# Designing a minibinder for a STAS/SEC14 domain protein

The target is a STAS/SEC14 domain-containing protein from Micrococcaceae.

Target sequence: MNYCQGGYKNSEDEDRMRSLDIADKGTMDLTDGFLRLRWRAGETIGPDEAHAALGAIDALGQGASLPMLIHVQGVNFSRAARRIFPSPSRVSRIALLGSSPVDYVIALFVLRMIPLPFPIRYFTSSQEAITWLRRDRE

Starting binder: NDKKEIFEILDKMNEPEGKITAKESIKFLKKELKKAKSKKAKEFAEIGIRLAKMYEDDEDDYSEKEIKKLLEKAEILLEN

Here is the predicted structure of the unmutated complex.
């Protein structure tokens, strides 16, 4: 709530929200009411990177349960990283945004293979992903 | 087009919002393997079953090299 009413008047250009570095492999910001995690293409995400992302969710979300967009284009994930996911009190749903067929396979087989406590879905269109993130499911 | 069947499998797996388990994926993929018309879709379903079985077991990560090999095989099917 308070993020939407922020007092960021002096530099309300394109950098309205802060971007946090995630383990030197990606960035996270809170923009337009949802979290955006952007992993760099070619990176491999393991448990350390997943834990760093959880810390950034805490720092940016400040107790709110927010929808989240994760850019997964060209990113590999270790098996161990799948056990490290946010609680539903911190993230209400996750949209995975990829571009290649391999991104789709990784999203479905690496990132979704456990019962998750929130909705998670793969998209190739950011417009469709954002539309889905804005649905009121709760 | 050979890849079309593979994308249909993936799209069906994407339909359940965050509720599909490895065990449920294995059941689904075994059905898709039996229905598959193309050789590539059969190969993909077999790769998918192997991937899902490895994620069903969360004992340790001894399978990381095998997971990478399976993903590379899937990539070859999807690129060619």

All structures and binding effects here are computed predictions, not measurements.

## Step 1: I20T, L29F, Y55M

Following I20T, L29F and Y55M, predicted affinity turns out far lower than at the start. Originally, loop residue I20 only grazes the target, L29 (helix 2) rests on target F109, and Y55 (helix 3) lies against target R79, R82 and V110. The variant cannot be placed reliably, and we cannot blame any single edit.

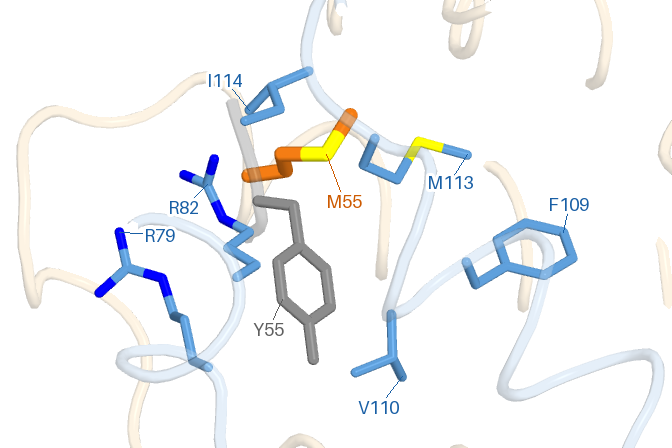
Y55M laid onto the earlier pose, with the old side chain gray, the new one orange, and target residues including R79, R82 and V110 blue. These views use one predicted model apiece and draw its polar contacts as dashes; the description keeps to bonds found in a majority of the models.

## Step 2: T21N, Y55M, E75Q

After T21N, Y55M and E75Q, modelled binding improves, and all three carry forward. Flexible M55 keeps the tyrosine's partners and also reaches target F109 and M113, plausibly fitting this hydrophobic surface better. Loop residue N21 brushes target M113, while Q75 (helix 4) stays against target V102. Credit remains undivided, but Y55M is evidently tolerable in this company.

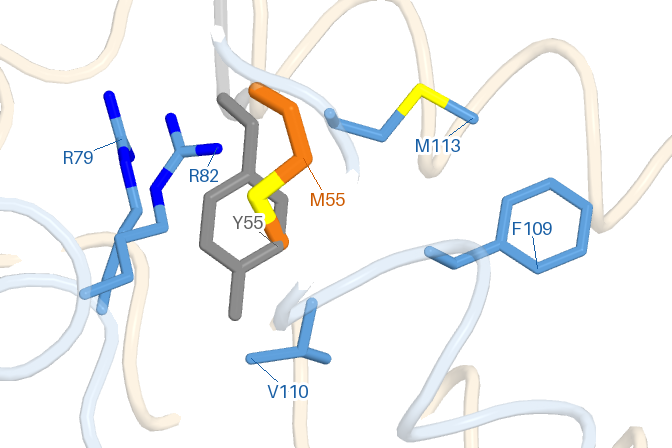
Y55M beside target R79, R82, F109, V110 and M113.

## Step 3: M13E, I20T

Put simply, M13E and I20T are predicted to make the binder stick far less tightly. M13 (helix 1) had covered target F109, whereas I20 only skimmed target R112. No dependable pose emerges, but burying a charge against an aromatic ring could be costly.

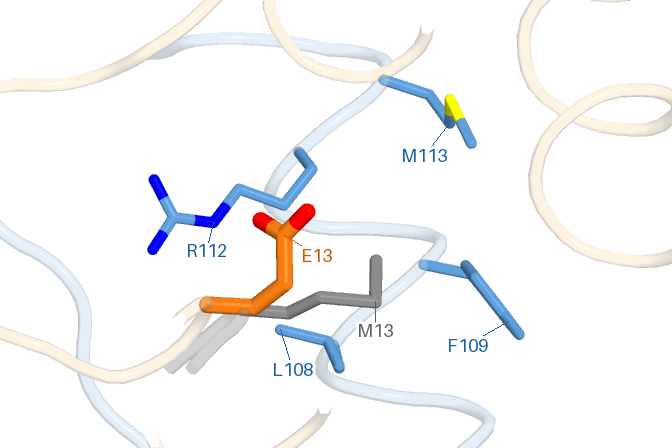
M13E near target L108, F109 and R112.

## Step 4: E17V, D57E

With loop edits E17V and D57E in place, computed binding is much weaker than for the best design so far. Valine cannot reproduce E17's salt bridge to target R121 or its hydrogen bond to target W132. Position 57 also loses its backbone hydrogen bond to target R79, so either edit may contribute.

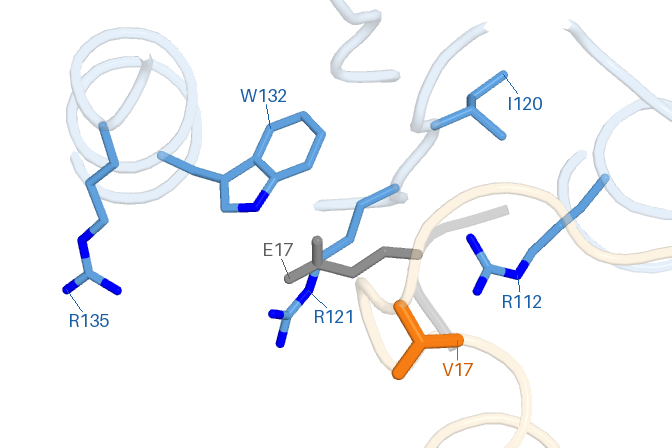
E17V with target R112, R121 and W132.

## Step 5: L51S, E64D

As for L51S and E64D, the binder ends up binding worse in the model. In helix 3, serine trades leucine's packing against target F109 for a hydrogen bond to its backbone, and binder L29 leaves that ring too. The shorter D64 (helix 4) still bonds to target R79's backbone but stops packing there. Lost packing is a likely cost.

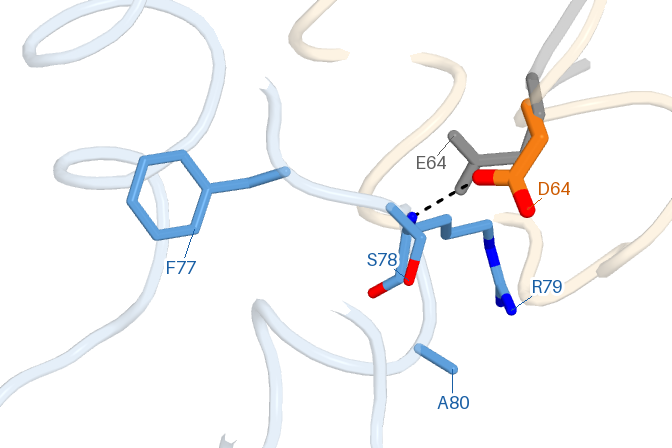
E64D beside target S78 and R79.

## Step 6: M54R, E64R

M54R and E64R probably impair binding severely, according to the prediction. M54 (helix 3) and E64 both had hydrogen bonds with target R79. New arginines might repel that positive residue, though there is no trustworthy structure to check.

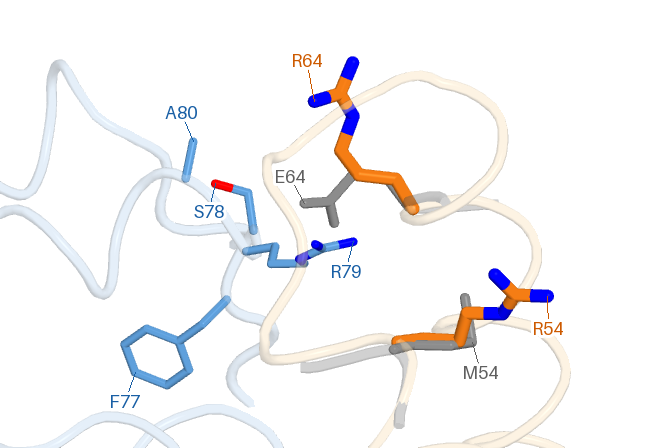
E64R and M54R overlaid on the earlier pose near target S78 and R79.

## Step 7: L10F, E17L

Expected affinity following L10F and E17L turns out far lower, and the pose is uncertain. L10 (helix 1) had nestled among target Y104, V105 and L108, where phenylalanine may fit poorly. Leucine at 17, like valine earlier, offers target R121 no opposite charge.

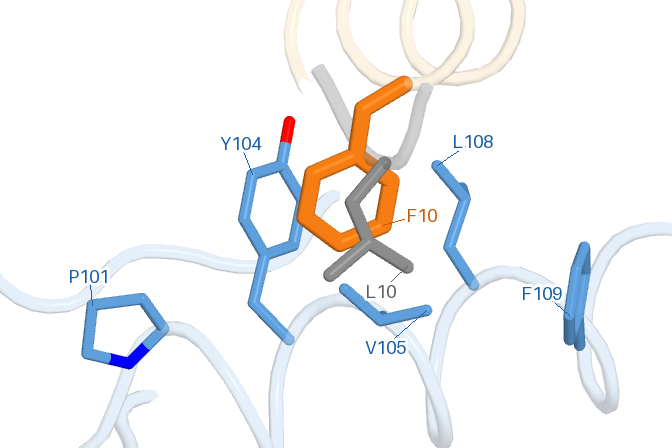
L10F among target Y104, V105 and L108.

## Step 8: K19I, I67F

After K19I and I67F, predicted binding improves, and both edits are kept. Loop residue K19 hardly met target R112, whereas isoleucine settles against target P117, F118 and P119. In helix 4, position 67 shifts from target R79 to R82 and V110. Both changes make chemical sense: isoleucine suits nonpolar rings, and phenylalanine can lie against arginine and valine alike.

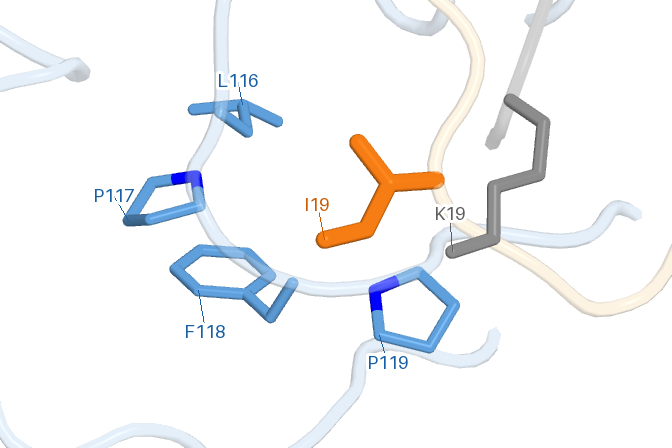
K19I beside target P117, F118 and P119.

## Step 9: P16E, I20T

With loop edits P16E and I20T in place, modelled binding is stronger, making this the best design so far. Position 16 keeps its backbone hydrogen bond to target R112. Position 20 exchanges packing on that arginine for a main-chain hydrogen bond with target L116. Removing proline may let the loop settle. The failures in steps 1 and 3 therefore probably reflect I20T's companion edits or the earlier loop sequence.

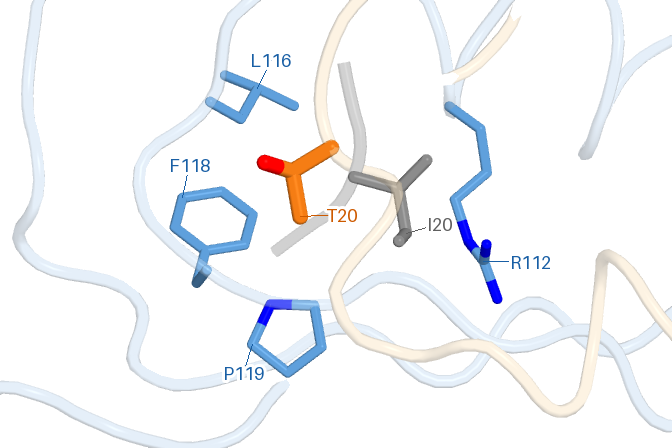
I20T with target R112, L116 and F118.

## Step 10: N21L, Y62E, F67Q

N21L, Y62E and F67Q are expected to loosen the binder's hold greatly. Position 21 loses its main-chain bond with target R112, and loop position 62 loses its hydrogen bonds to target R79 and R82. Polar Q67 scarcely reaches target V110. Separate parts of the interface thus suffer together.

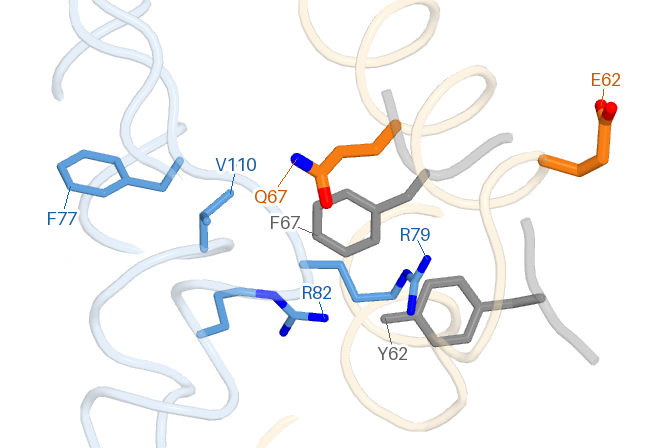
F67Q and Y62E near target R79, R82 and V110.

## Step 11: L10I, F67L

As for L10I and F67L, the binder ends up far worse at binding in the prediction, with no reliable pose. L10 had rested on target Y104 and L108, and F67 on target R82 and V110. Both replacements remain hydrophobic, suggesting that shape matters at one or both sites.

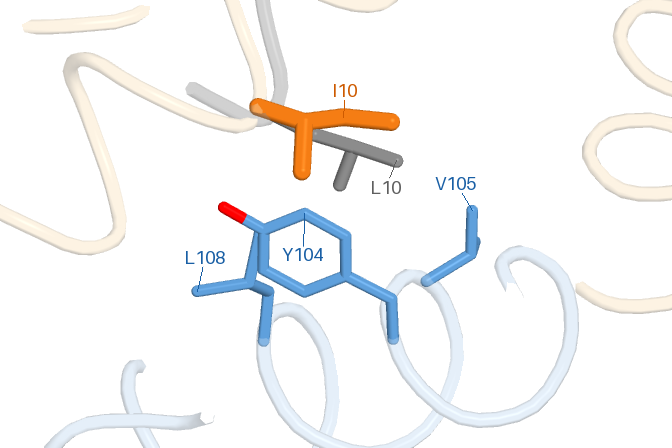
L10I beside target Y104, V105 and L108.

## Step 12: N14E, N21M

N14E and N21M are predicted to impair binding sharply. N14 (helix 1) had fitted among target Y104, L108 and Y122, hydrogen bonding to the last one's backbone. Glutamate adds charge and lacks the amide's hydrogen-bond donor. That could explain the result, but the pose is unresolved and N21M may contribute.

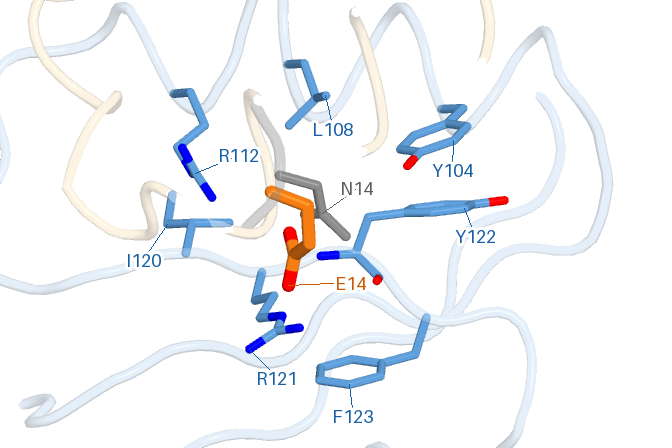
N14E overlaid on the earlier pose among target Y104, L108 and Y122.

## Step 13: D11V, M13Q, E59Q

Computed affinity following D11V, M13Q and E59Q turns out lower. In helix 1, V11 loses aspartate's hydrogen bonding to target Y104, while Q13 bonds to target L108's backbone but abandons target F109. Loop position 59 stays marginal, so the helix edits are likelier causes.

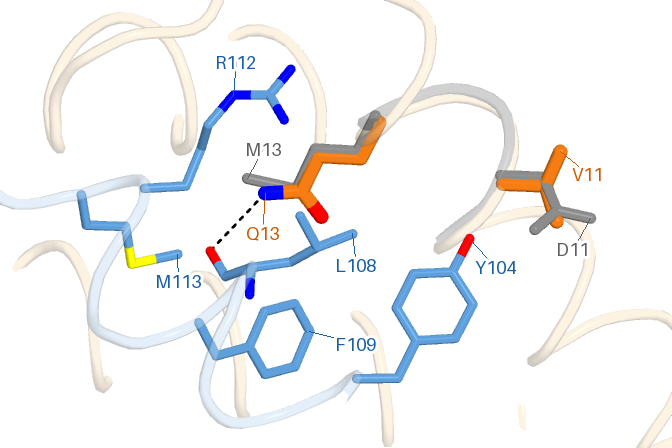
M13Q and D11V with target Y104, L108 and F109.

## Step 14: D11Y, F67Q

After D11Y and F67Q, modelled binding deteriorates. Tyrosine, like valine, fails to retain D11's hydrogen bonds to target Y104. Glutamine only brushes target R82 and V110, where the phenyl ring had packed. Either loss could matter.

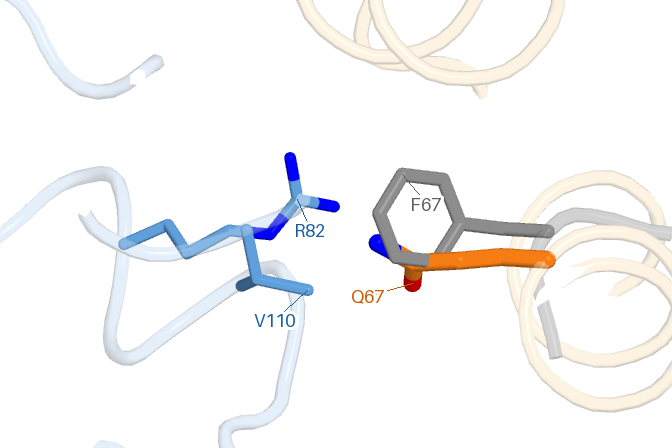
F67Q beside target R82 and V110.

## Step 15: Y62D, Q75S

Put simply, Y62D and Q75S leave the binder predicted to stick about as before, and neither is kept. D62 gives up the hydrogen bonds to target R79 and R82. Small S75 barely reaches target V102 and V105, which glutamine had covered. Apparently these contacts are dispensable, or their loss is offset in ways the contacts do not show.

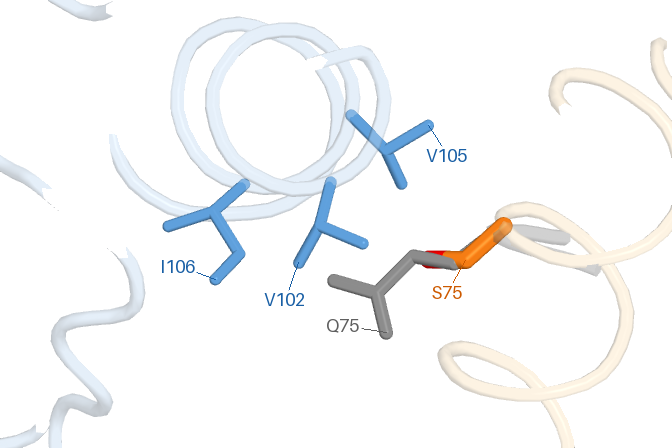
Q75S near target V102, V105 and I106.

## Step 16: L10M, A22I, E79Y

With L10M, A22I and E79Y in place, expected binding is weaker than for the best design so far. M10 retains leucine's partners, and binder Y79, near the C-terminus, gains packing on target P101 and V102. However, I22 (helix 2) swaps a main-chain bond with target M113 for packing, and binder E17 releases target R121 and W132. These polar losses may outweigh the gains.

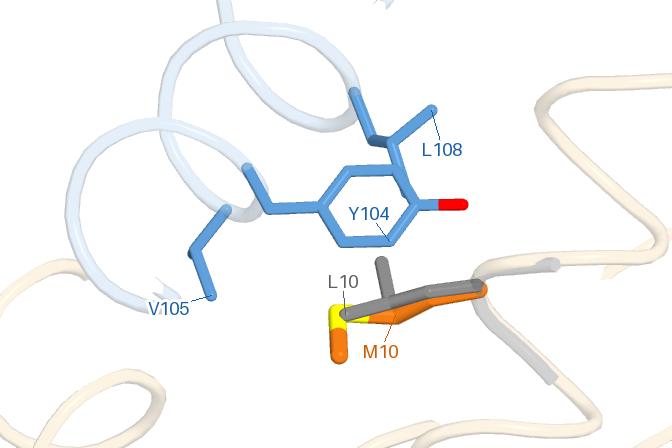
L10M with target Y104, V105 and L108.

## Step 17: F7S, S25W, L51W

As for F7S, S25W and L51W, the modelled binder ends up binding much worse. Serine removes F7's packing from helix 1 onto target P101 and Y104. W25 (helix 2) and W51 touch more residues around target M113, yet binder M13 and N14 lose their backbone bonds to target R112. Extra bulk may be displacing helix 1.

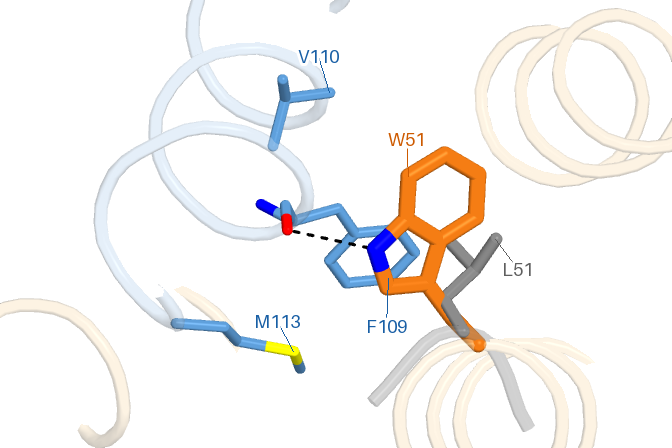
L51W beside target F109, V110 and M113.

## Step 18: L10K, N14F, N21K

L10K, N14F and N21K probably impair binding heavily, as computed, and no convincing pose remains. Lysine puts charge where L10 met target Y104 and L108, while phenylalanine cannot supply N14's side-chain bond to target Y122. Neither effect can be separated from that of N21K.

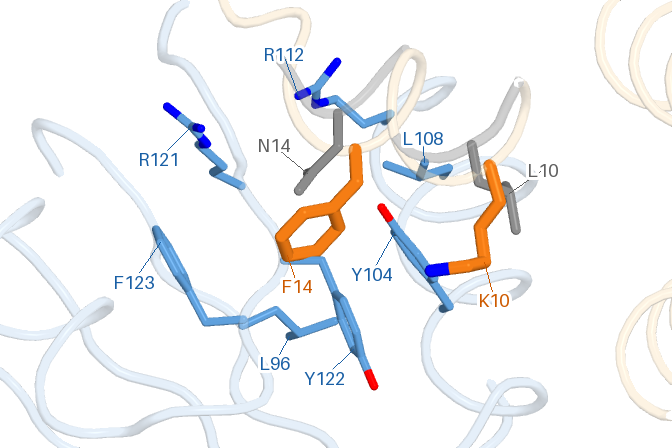
N14F and L10K overlaid on the earlier pose near target Y104, L108 and Y122.

## Step 19: N14Y, F44V

Predicted affinity following N14Y and F44V turns out far lower, again without a dependable pose. Tyrosine may crowd N14's niche, and valine may be too short to replace F44 (helix 3) against target V105 and F109.

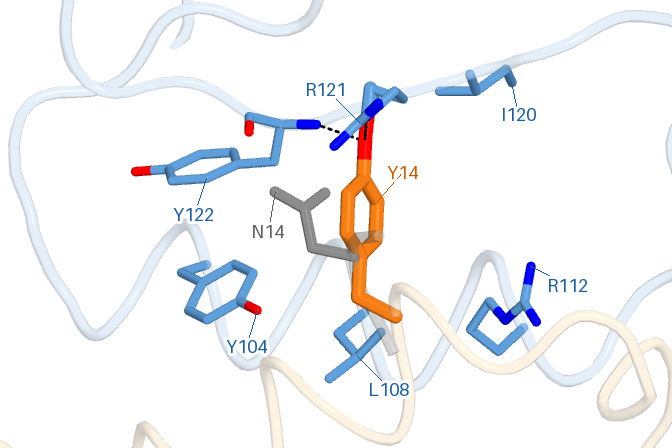
N14Y among target Y104, L108, R112 and Y122.

## What this target wants

The best design overall comes from step 9 and is predicted to bind far better than the start. It carries P16E, K19I, I20T, T21N, Y55M, I67F and E75Q.

Final sequence: NDKKEIFEILDKMNEEEGITNAKESIKFLKKELKKAKSKKAKEFAEIGIRLAKMMEDDEDDYSEKEFKKLLEKAQILLEN

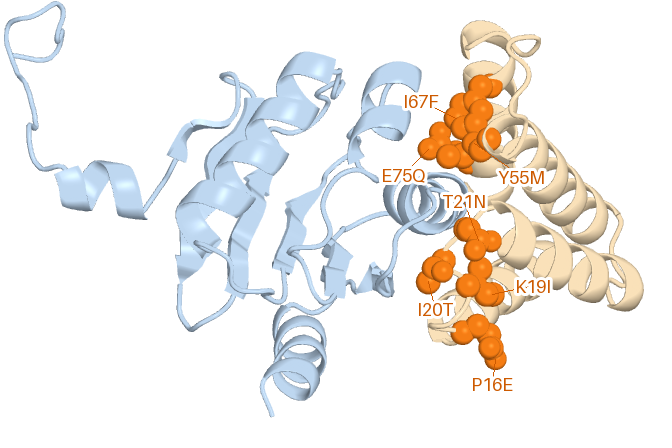
The final complex, with the target pale blue, the binder pale orange and side chains that differ from the start as orange spheres.

Because edits always came in groups, individual preferences are inferences. The predictions favor well-fitted hydrophobic cover from target P101 to I114: aromatic rings at binder positions 7, 44 and 67, leucines at 10, 29 and 51, and flexible methionines at 13 and 55.

They also favor specific polar partners: binder D11 for target Y104, the compact amide of binder N14 for target Y122's backbone, and acidic binder E17 for target R121 and W132. Binder residues 19 to 22 should keep their backbone available to target R112, M113 and L116. Binder positions 62 and 75 appear more forgiving.

The predictions disfavor charged or polar replacements in the hydrophobic patch, larger residues at binder position 14, nonpolar ones at 17, and arginines facing target R79. Added packing does not appear to pay when it costs existing hydrogen bonds around the binder's first helix and loop and brings mainly bulk in return.